# Nanobody variants against Haloarcula marismortui CitE1

The target was L-malyl-CoA/beta-methylmalyl-CoA lyase (citE1) from Haloarcula marismortui.

Target sequence: MTRLCRTFQTAPAAIPNDNSAKFLVSGLTSKGFQAPDWLVPDIEDGTAPSMKDEAVDNIIEHIPDHADDFAGDILPRVEWAYDDANARERGIEQVTRLAEAVGEELDGFVFPKVGRLDDVRDAAGVIADAERDAGLPEGTLEMAIILETAPGRSDLREICQYATDSRLSGLVFGPVDYTAELGGRTLDGERPRWDGLLEALSNETSAADIVAIGGPFDQLFHERAGVTYYNAEGYADQVAYEATIGIDGSWSLHPKQTEQANRIHMPTVEEMERDLHKIESFNEAKREGTGAVVVDGQMVDEATYKNFANTVKTVRAIDETHPAQTEAYYDDDLLARARDVELIFG

Starting nanobody (VHH), numbered sequentially along the chain: QVQLQESGGGLVQPGGSLRLSCAASGFTFDRWEMSWVRQAPGEGREWVSYITFSGSTIYYADSVKGRFTIARDNVKNTLYLLMDSLKSDDTAVYYCARGFGVFIRGTRKYGQDVWGQGTQVTVSS

Backbone model:
């Protein structure tokens, strides 16, 4: 998989403050490992109902000042809901305004609360209409959706199959709205576990070669003795689990979470050494006329080679977007090998 | 390295005043919200005051309202606590803390992630 999204950071596009764009601008100017792969200026749940218009205005005002210096992708989350015509109408207006004013600086849009496949097609049509009206080439703007409704879950496979030939590039899990729609309950502070849904999401998005993104971790703070403190371990545990089951990226509510998720989703030095060694050994054997080779007790053929190549492709994608991160994380020799090795298959 | 270094503590008589300072380094100070927290002997930590990154919004614990003033200087990367009308109850180690807030579904949540070593304030006649 080559689409880079270790982190999906939502940032309120307006807050009730004399500097209402504070979090938006903080995201756009983030540095080092706090820079998300996907920044999501949030008009929807991250912004108060009375401030939605100001959120759009802030995006239009601030994106042009910062987009050239922001290395990642920028995908605003607009209003939408499969069962609310008023929310859909506001979302259409938001996409239209943003595409016209800053469509050349944006990479796409995030649609929350999508329904069945027909609703996902409707959302994609909104983007297509906005591209045409703004004079943008067809397909300029991507789409990501939040899987957080019962109808959306029911059509998960069909939605992922649709993504194969469309602008849909990612699915994001929304556990709070999903639980509420199912009539789920929180008993004695226990939140529902959705491990089965996440595994299905990983499977169906992998089959369609699109990005799967986990849901937010909103237990950001513990309280002890009247003092609140950041819950670093809780977030790290969720991100590690997501990575283990093949979820490509993690939702972040703050640059502190973004730094943790970016680092956890990096291929480790050990993984890089191992996979580069197998690639380099196979390439040498291929030049000598051998079609398959055993390296460290493992048969390396075209299928297994592609797995090792995915590690290098991931590092190259991070390196292209965020060379400061890869240069800080890997030593010079290892990074040079990853940059230079020929990928015969893949 | 992120560091917070408090200074300005000391011994003072009831009714007196002190000015605490906290020098911040290793991070972009004006992007973070800041707090003062205190711990009296044998007790848990008690939140004292909080200031947003611009200084535009300030909160105080009821026990210090009207007597304490929090301020920040984003040019000098320094947080201050001006303590007036000190009482024996104010005797504690005072900690500078870095934190941040988020909005989640209309609710603001806030917490601290980095702490200083503390400075002792003793109010005694």

All structures and outcomes here were computed predictions, and none was confirmed by experiment.

## 1. F53L + Q112I

The thing to know about F53L + Q112I was that it weakened the predicted interaction with the target. The mutant replaced an aromatic ring in CDR2 with leucine and a polar amide in CDR3 with isoleucine. Neither it nor the start could be placed reliably on the target, so contacts offered no explanation. The start remained the incumbent.

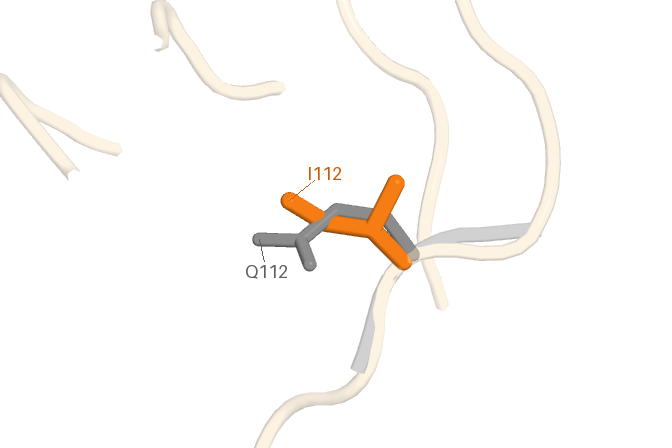
Binder edit Q112I, overlaid on the new pose with the old side chain gray and the new one orange; target residues, blue in close-ups, were too distant to draw. Only one of the repeated predictions is pictured each time, with dashes for its possible hydrogen bonds; only those that persist from model to model count as bonds in the text.

## 2. I104A + Q112Y

I104A + Q112Y registered as a predicted regression from the incumbent. Both edits fell in CDR3, one trimming a hydrophobic side chain to a methyl group and the other adding a ring. The binding mode stayed uncertain, and neither edit could be singled out.

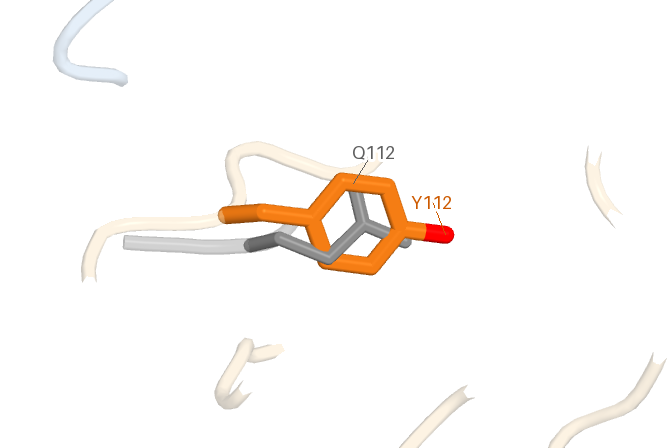
Binder edit Q112Y, overlaid on the new pose, with no target residue close enough to draw.

## 3. I104V + Q112M

With I104V + Q112M, the nanobody ranked above the incumbent in predicted binding. It now had a defined pose, in which binder V104 grazed target D218 and L220, and binder M112 formed a backbone-to-backbone hydrogen bond with target T228. That bond did not involve the methionine side chain, so it did little to explain a preference for methionine. Both edits were carried forward.

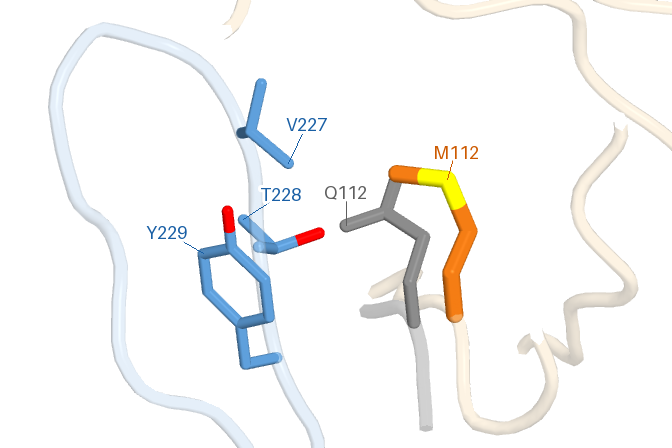
Binder edit Q112M beside target V227, T228 and Y229.

## 4. V104I

Predicted binding after V104I was sharply reduced. Restoring isoleucine added just one carbon where valine had brushed target D218 and L220, yet the pose became unreliable. Because binder M112 was still present, this mutant showed that Q112M alone could not sustain the earlier gain.

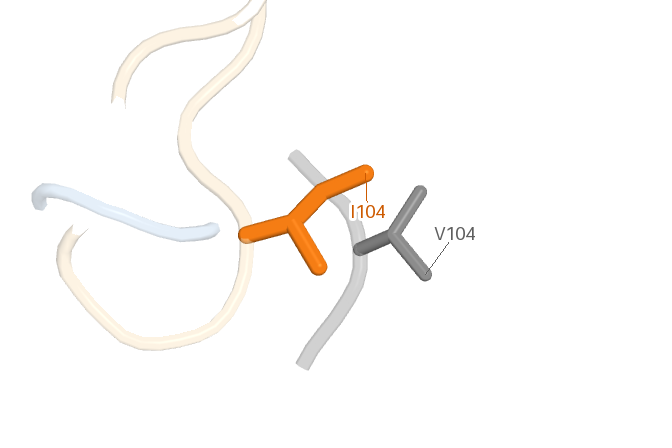
Binder edit V104I, overlaid on the new pose, with no target residue within drawing distance.

## 5. V104L

The read on V104L was a large expected loss in affinity. Leucine branches farther from the backbone than isoleucine, but it too left the binder without a dependable placement. Position 104 may have needed a compact side chain beside target D218 and L220. Smaller was not clearly better, since alanine had fared poorly alongside Q112Y. Valine stayed.

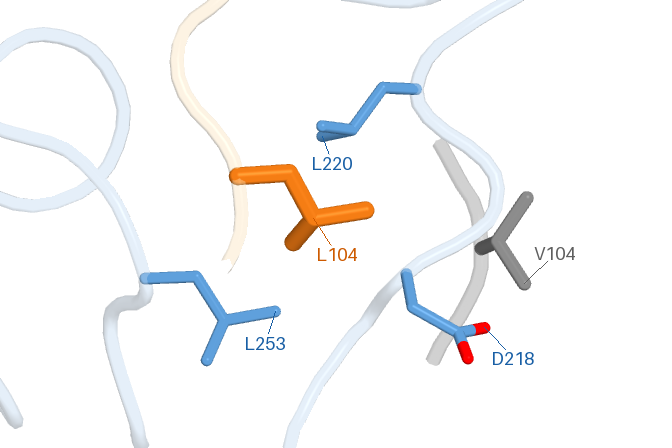
Binder edit V104L, overlaid on the new pose, with target D218, L220 and L253.

## 6. D113N

The main point about D113N was that it greatly weakened the modelled interaction. In the incumbent, CDR3 residue D113 rested against target Y230 and K256 and formed a salt bridge with that lysine. Asparagine kept roughly the same shape without the charge, and no trustworthy pose remained. This suggested that a negative charge near target K256 helped to seat the binder.

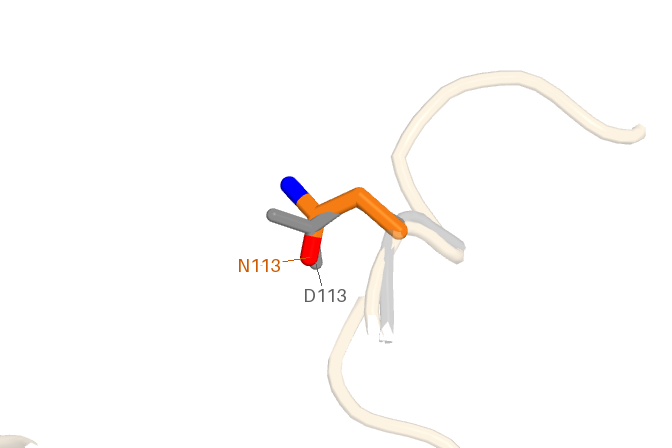
Binder edit D113N, overlaid on the new pose, with no target residue near enough to show.

## 7. W32F + V104I

W32F + V104I went down as a large computed regression from the incumbent. Binder W32, in CDR1, had leaned on target H254, and V104 had skimmed target D218 and L220. The mutant could not be positioned with confidence. V104I had already caused a large loss alone, so the result said little about the smaller ring at position 32.

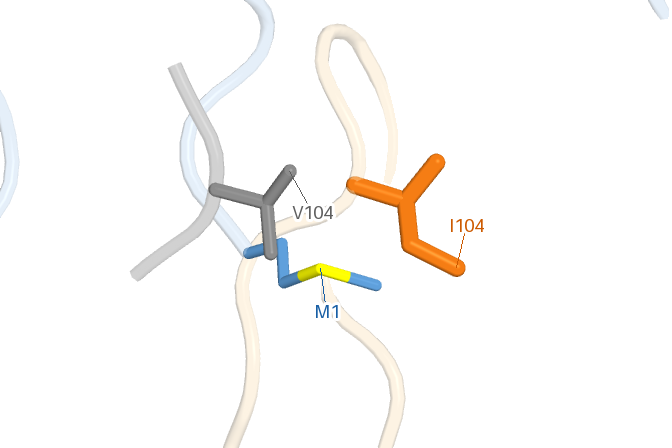
Binder edit V104I, overlaid on the new pose, with target M1.

## 8. G101S

With G101S, the nanobody was predicted to rank far above the incumbent. In CDR3, glycine had made only glancing contact with target F23, whereas serine lightly touched both F23 and H254. Elsewhere, binder R31 settled against target T29.

These small contact changes did not account for so large a gain. Serine permits fewer backbone conformations than glycine, so it may have steadied the loop. The mutant became the incumbent.

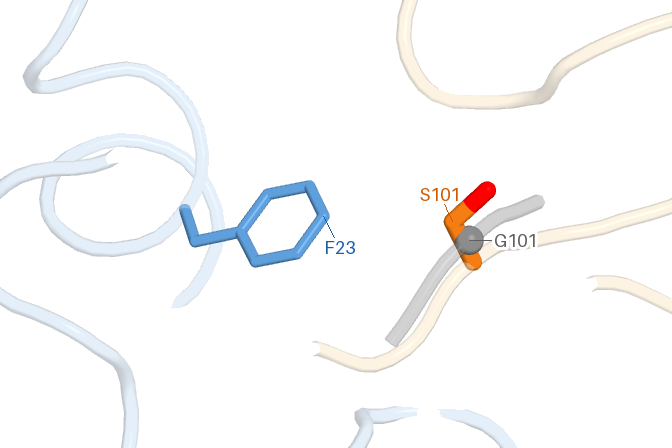
Binder edit G101S beside target F23.

## 9. R108F + Y110I

Modelled binding after R108F + Y110I was reduced. In CDR3, R108 had lacked a consistent partner, while F108 lay against the nonpolar target residues I15, P16 and F23. However, binder Y110 had made a backbone hydrogen bond to target T228, and I110 only grazed F221 and T228.

Binder R31 moved its hydrogen bond from target T29 to S30, and binder W32 gained contact with target K256. Binder F103 lost its packing against target F23, and binder R105 lost its salt bridge with target D45. The losses plausibly outweighed the new packing, though the two edits could not be separated. Neither was kept.

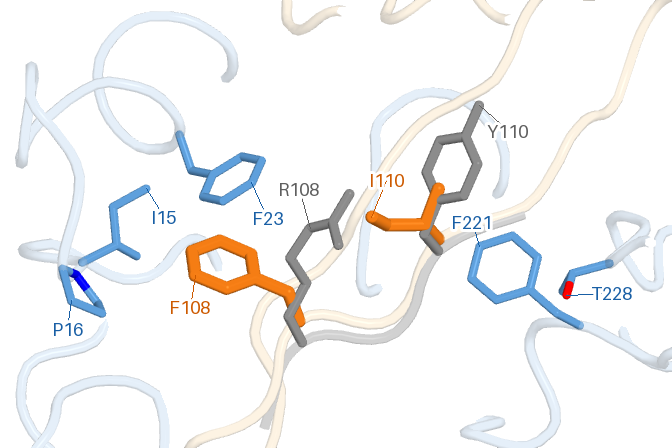
Binder edits R108F + Y110I with target I15, P16, F23, F221 and T228.

## 10. S101K + R108H

S101K + R108H read as a large drop in predicted affinity. Binder S101 had sat lightly against target F23 and H254, R108 had held no lasting contact, and the mutant had no reliable pose. A long, charged lysine might have fitted poorly where serine had served, but a cost from histidine could not be excluded.

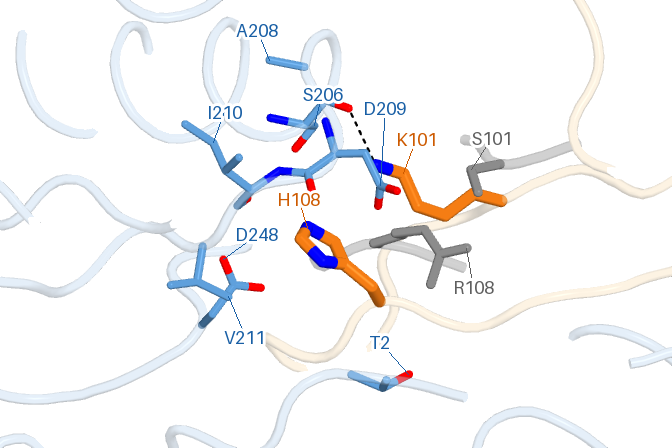
Binder edits S101K + R108H, overlaid on the new pose, with target residues including S206, D209, I210 and D248.

## 11. F53E + R108Y

The thing to know about F53E + R108Y was that it greatly strengthened the predicted interaction. Binder F53 had rested on target K22 and F23, whereas E53 paired with the charge of K22 in a salt bridge. Unlike the unengaged arginine, binder Y108 packed against target I15 and hydrogen-bonded to the backbone of P16. Tyrosine's ring and hydroxyl seemed well suited to a nonpolar patch with accessible backbone.

Binder R31 also gained hydrogen bonds with target S26 and S30, while giving up its packing on T29 and its bond to that residue's backbone. The salt bridge from binder R105 to target D45 was lost. Neither edit could take sole credit, and both were carried forward.

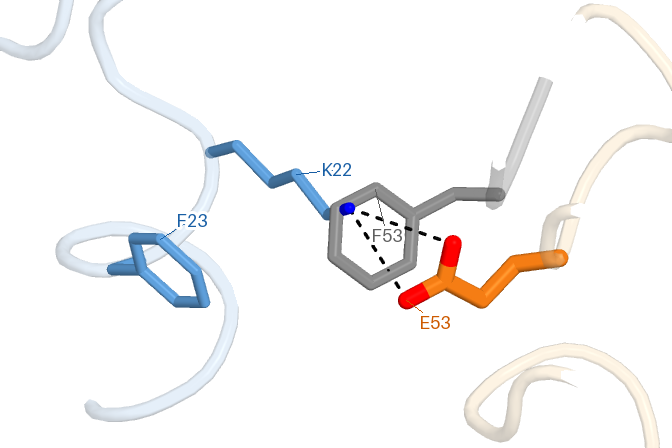
Binder edit F53E beside target K22 and F23.

## 12. R98E + D113I

R98E + D113I came in as a predicted step down from the incumbent. In CDR3, R98 had placed a positive charge near target K256, and E98 removed that repulsion without finding a stable partner. Binder I113 still lay against target Y230 and K256 but could not form the salt bridge. Binder E33 gained a salt bridge with target K22, and target V227 contacted binder M112 in place of W115.

As with D113N, losing the acid probably hurt, although here the pose survived without it. The incumbent stood.

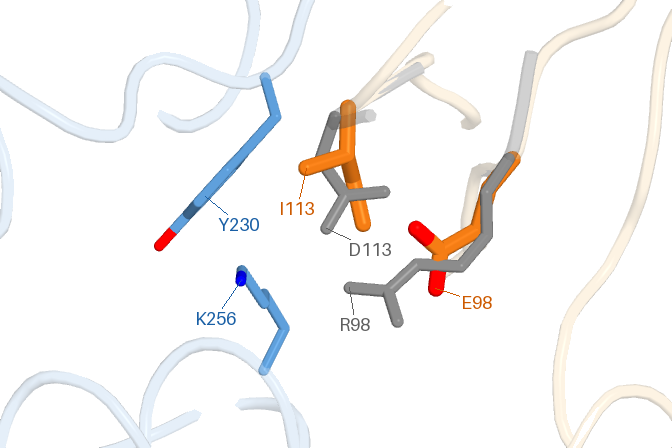
Binder edits R98E + D113I with target Y230 and K256.

## 13. W32T + M112Y

With W32T + M112Y, the nanobody fell far below the incumbent in computed binding. Binder W32 had covered target H254 and K256, while the short threonine made no persistent contact. Binder R31 also lost hydrogen bonds to target S26 and T29.

Binder Y112 kept the backbone pairing with target T228 and Y230 and added contact with V227, and binder R45 engaged target A225 and V227. The lost contacts thus pointed to CDR1 as the likelier cause, though neither edit was tested alone.

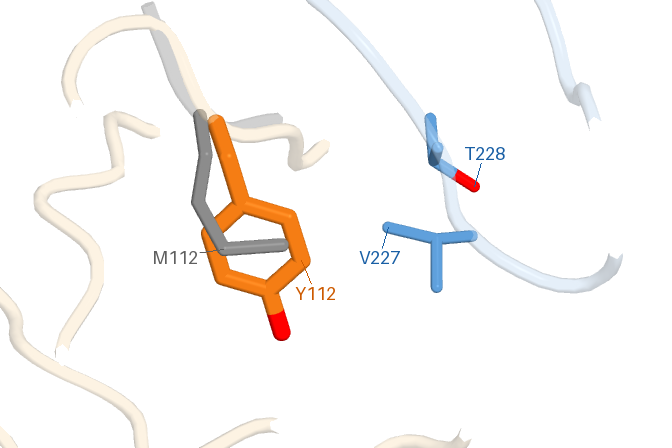
Binder edit M112Y beside target V227 and T228.

## 14. W32Q + K109V

Expected binding after W32Q + K109V was lower. Binder Q32 merely brushed target K256, where tryptophan had pressed on both H254 and K256, and binder R31 again lost its bonds to target S26 and T29. In CDR3, V109 preserved the lysine's contact with target F221, and F103 gained one with target P12. The pattern suggested that the broad ring of W32 both supplied packing and helped position R31. The incumbent was retained.

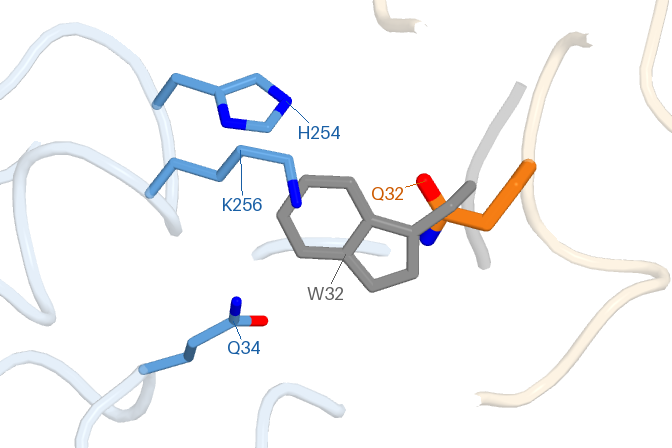
Binder edit W32Q with target Q34, H254 and K256.

## Final design and target preferences

The best design was mutant 11, which carried F53E + G101S + I104V + R108Y + Q112M relative to the start. It ranked far above the start and had a confidently predicted interface.

Final sequence: QVQLQESGGGLVQPGGSLRLSCAASGFTFDRWEMSWVRQAPGEGREWVSYITESGSTIYYADSVKGRFTIARDNVKNTLYLLMDSLKSDDTAVYYCARGFSVFVRGTYKYGMDVWGQGTQVTVSS

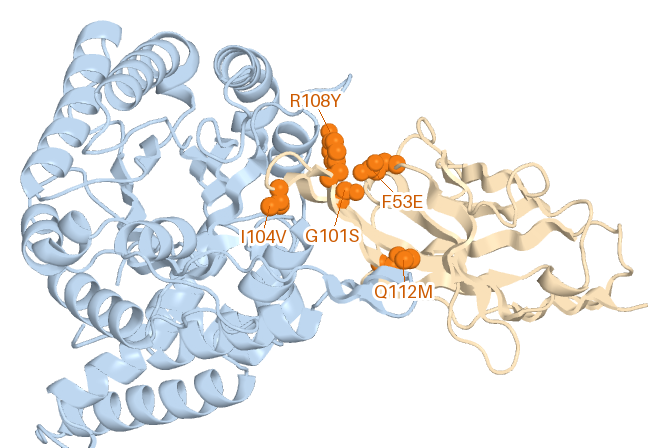
The whole final complex, with the target pale blue, the binder pale orange and side chains that differ from the start as orange spheres.

The predictions favored an interface carried mainly by CDR3. Binder F100 lay against target F221, Y230, H254 and K256, with V102 and K109 adding nearby packing. Aromatic binder residues F103 and Y108 covered the target loop at I15 and P16. Binder M112 paired through its backbone with the target strand at T228 and Y230, while framework W115 rested on target V227 and Y229.

Around this core, the favored design matched charges, with binder E53 facing target K22, D113 facing target K256 and R105 facing target D218. In CDR1, it kept a large aromatic at 32 and an arginine at 31 that hydrogen-bonded to target S26, T29 and S30.

Two lightly contacting binder positions also mattered greatly, with serine favored at 101 and valine at 104. The predictions argued against isoleucine or leucine at 104 and against neutralizing D113. On the weaker evidence of paired edits, they also discouraged shrinking W32, putting lysine at 101 and replacing Y110 with isoleucine.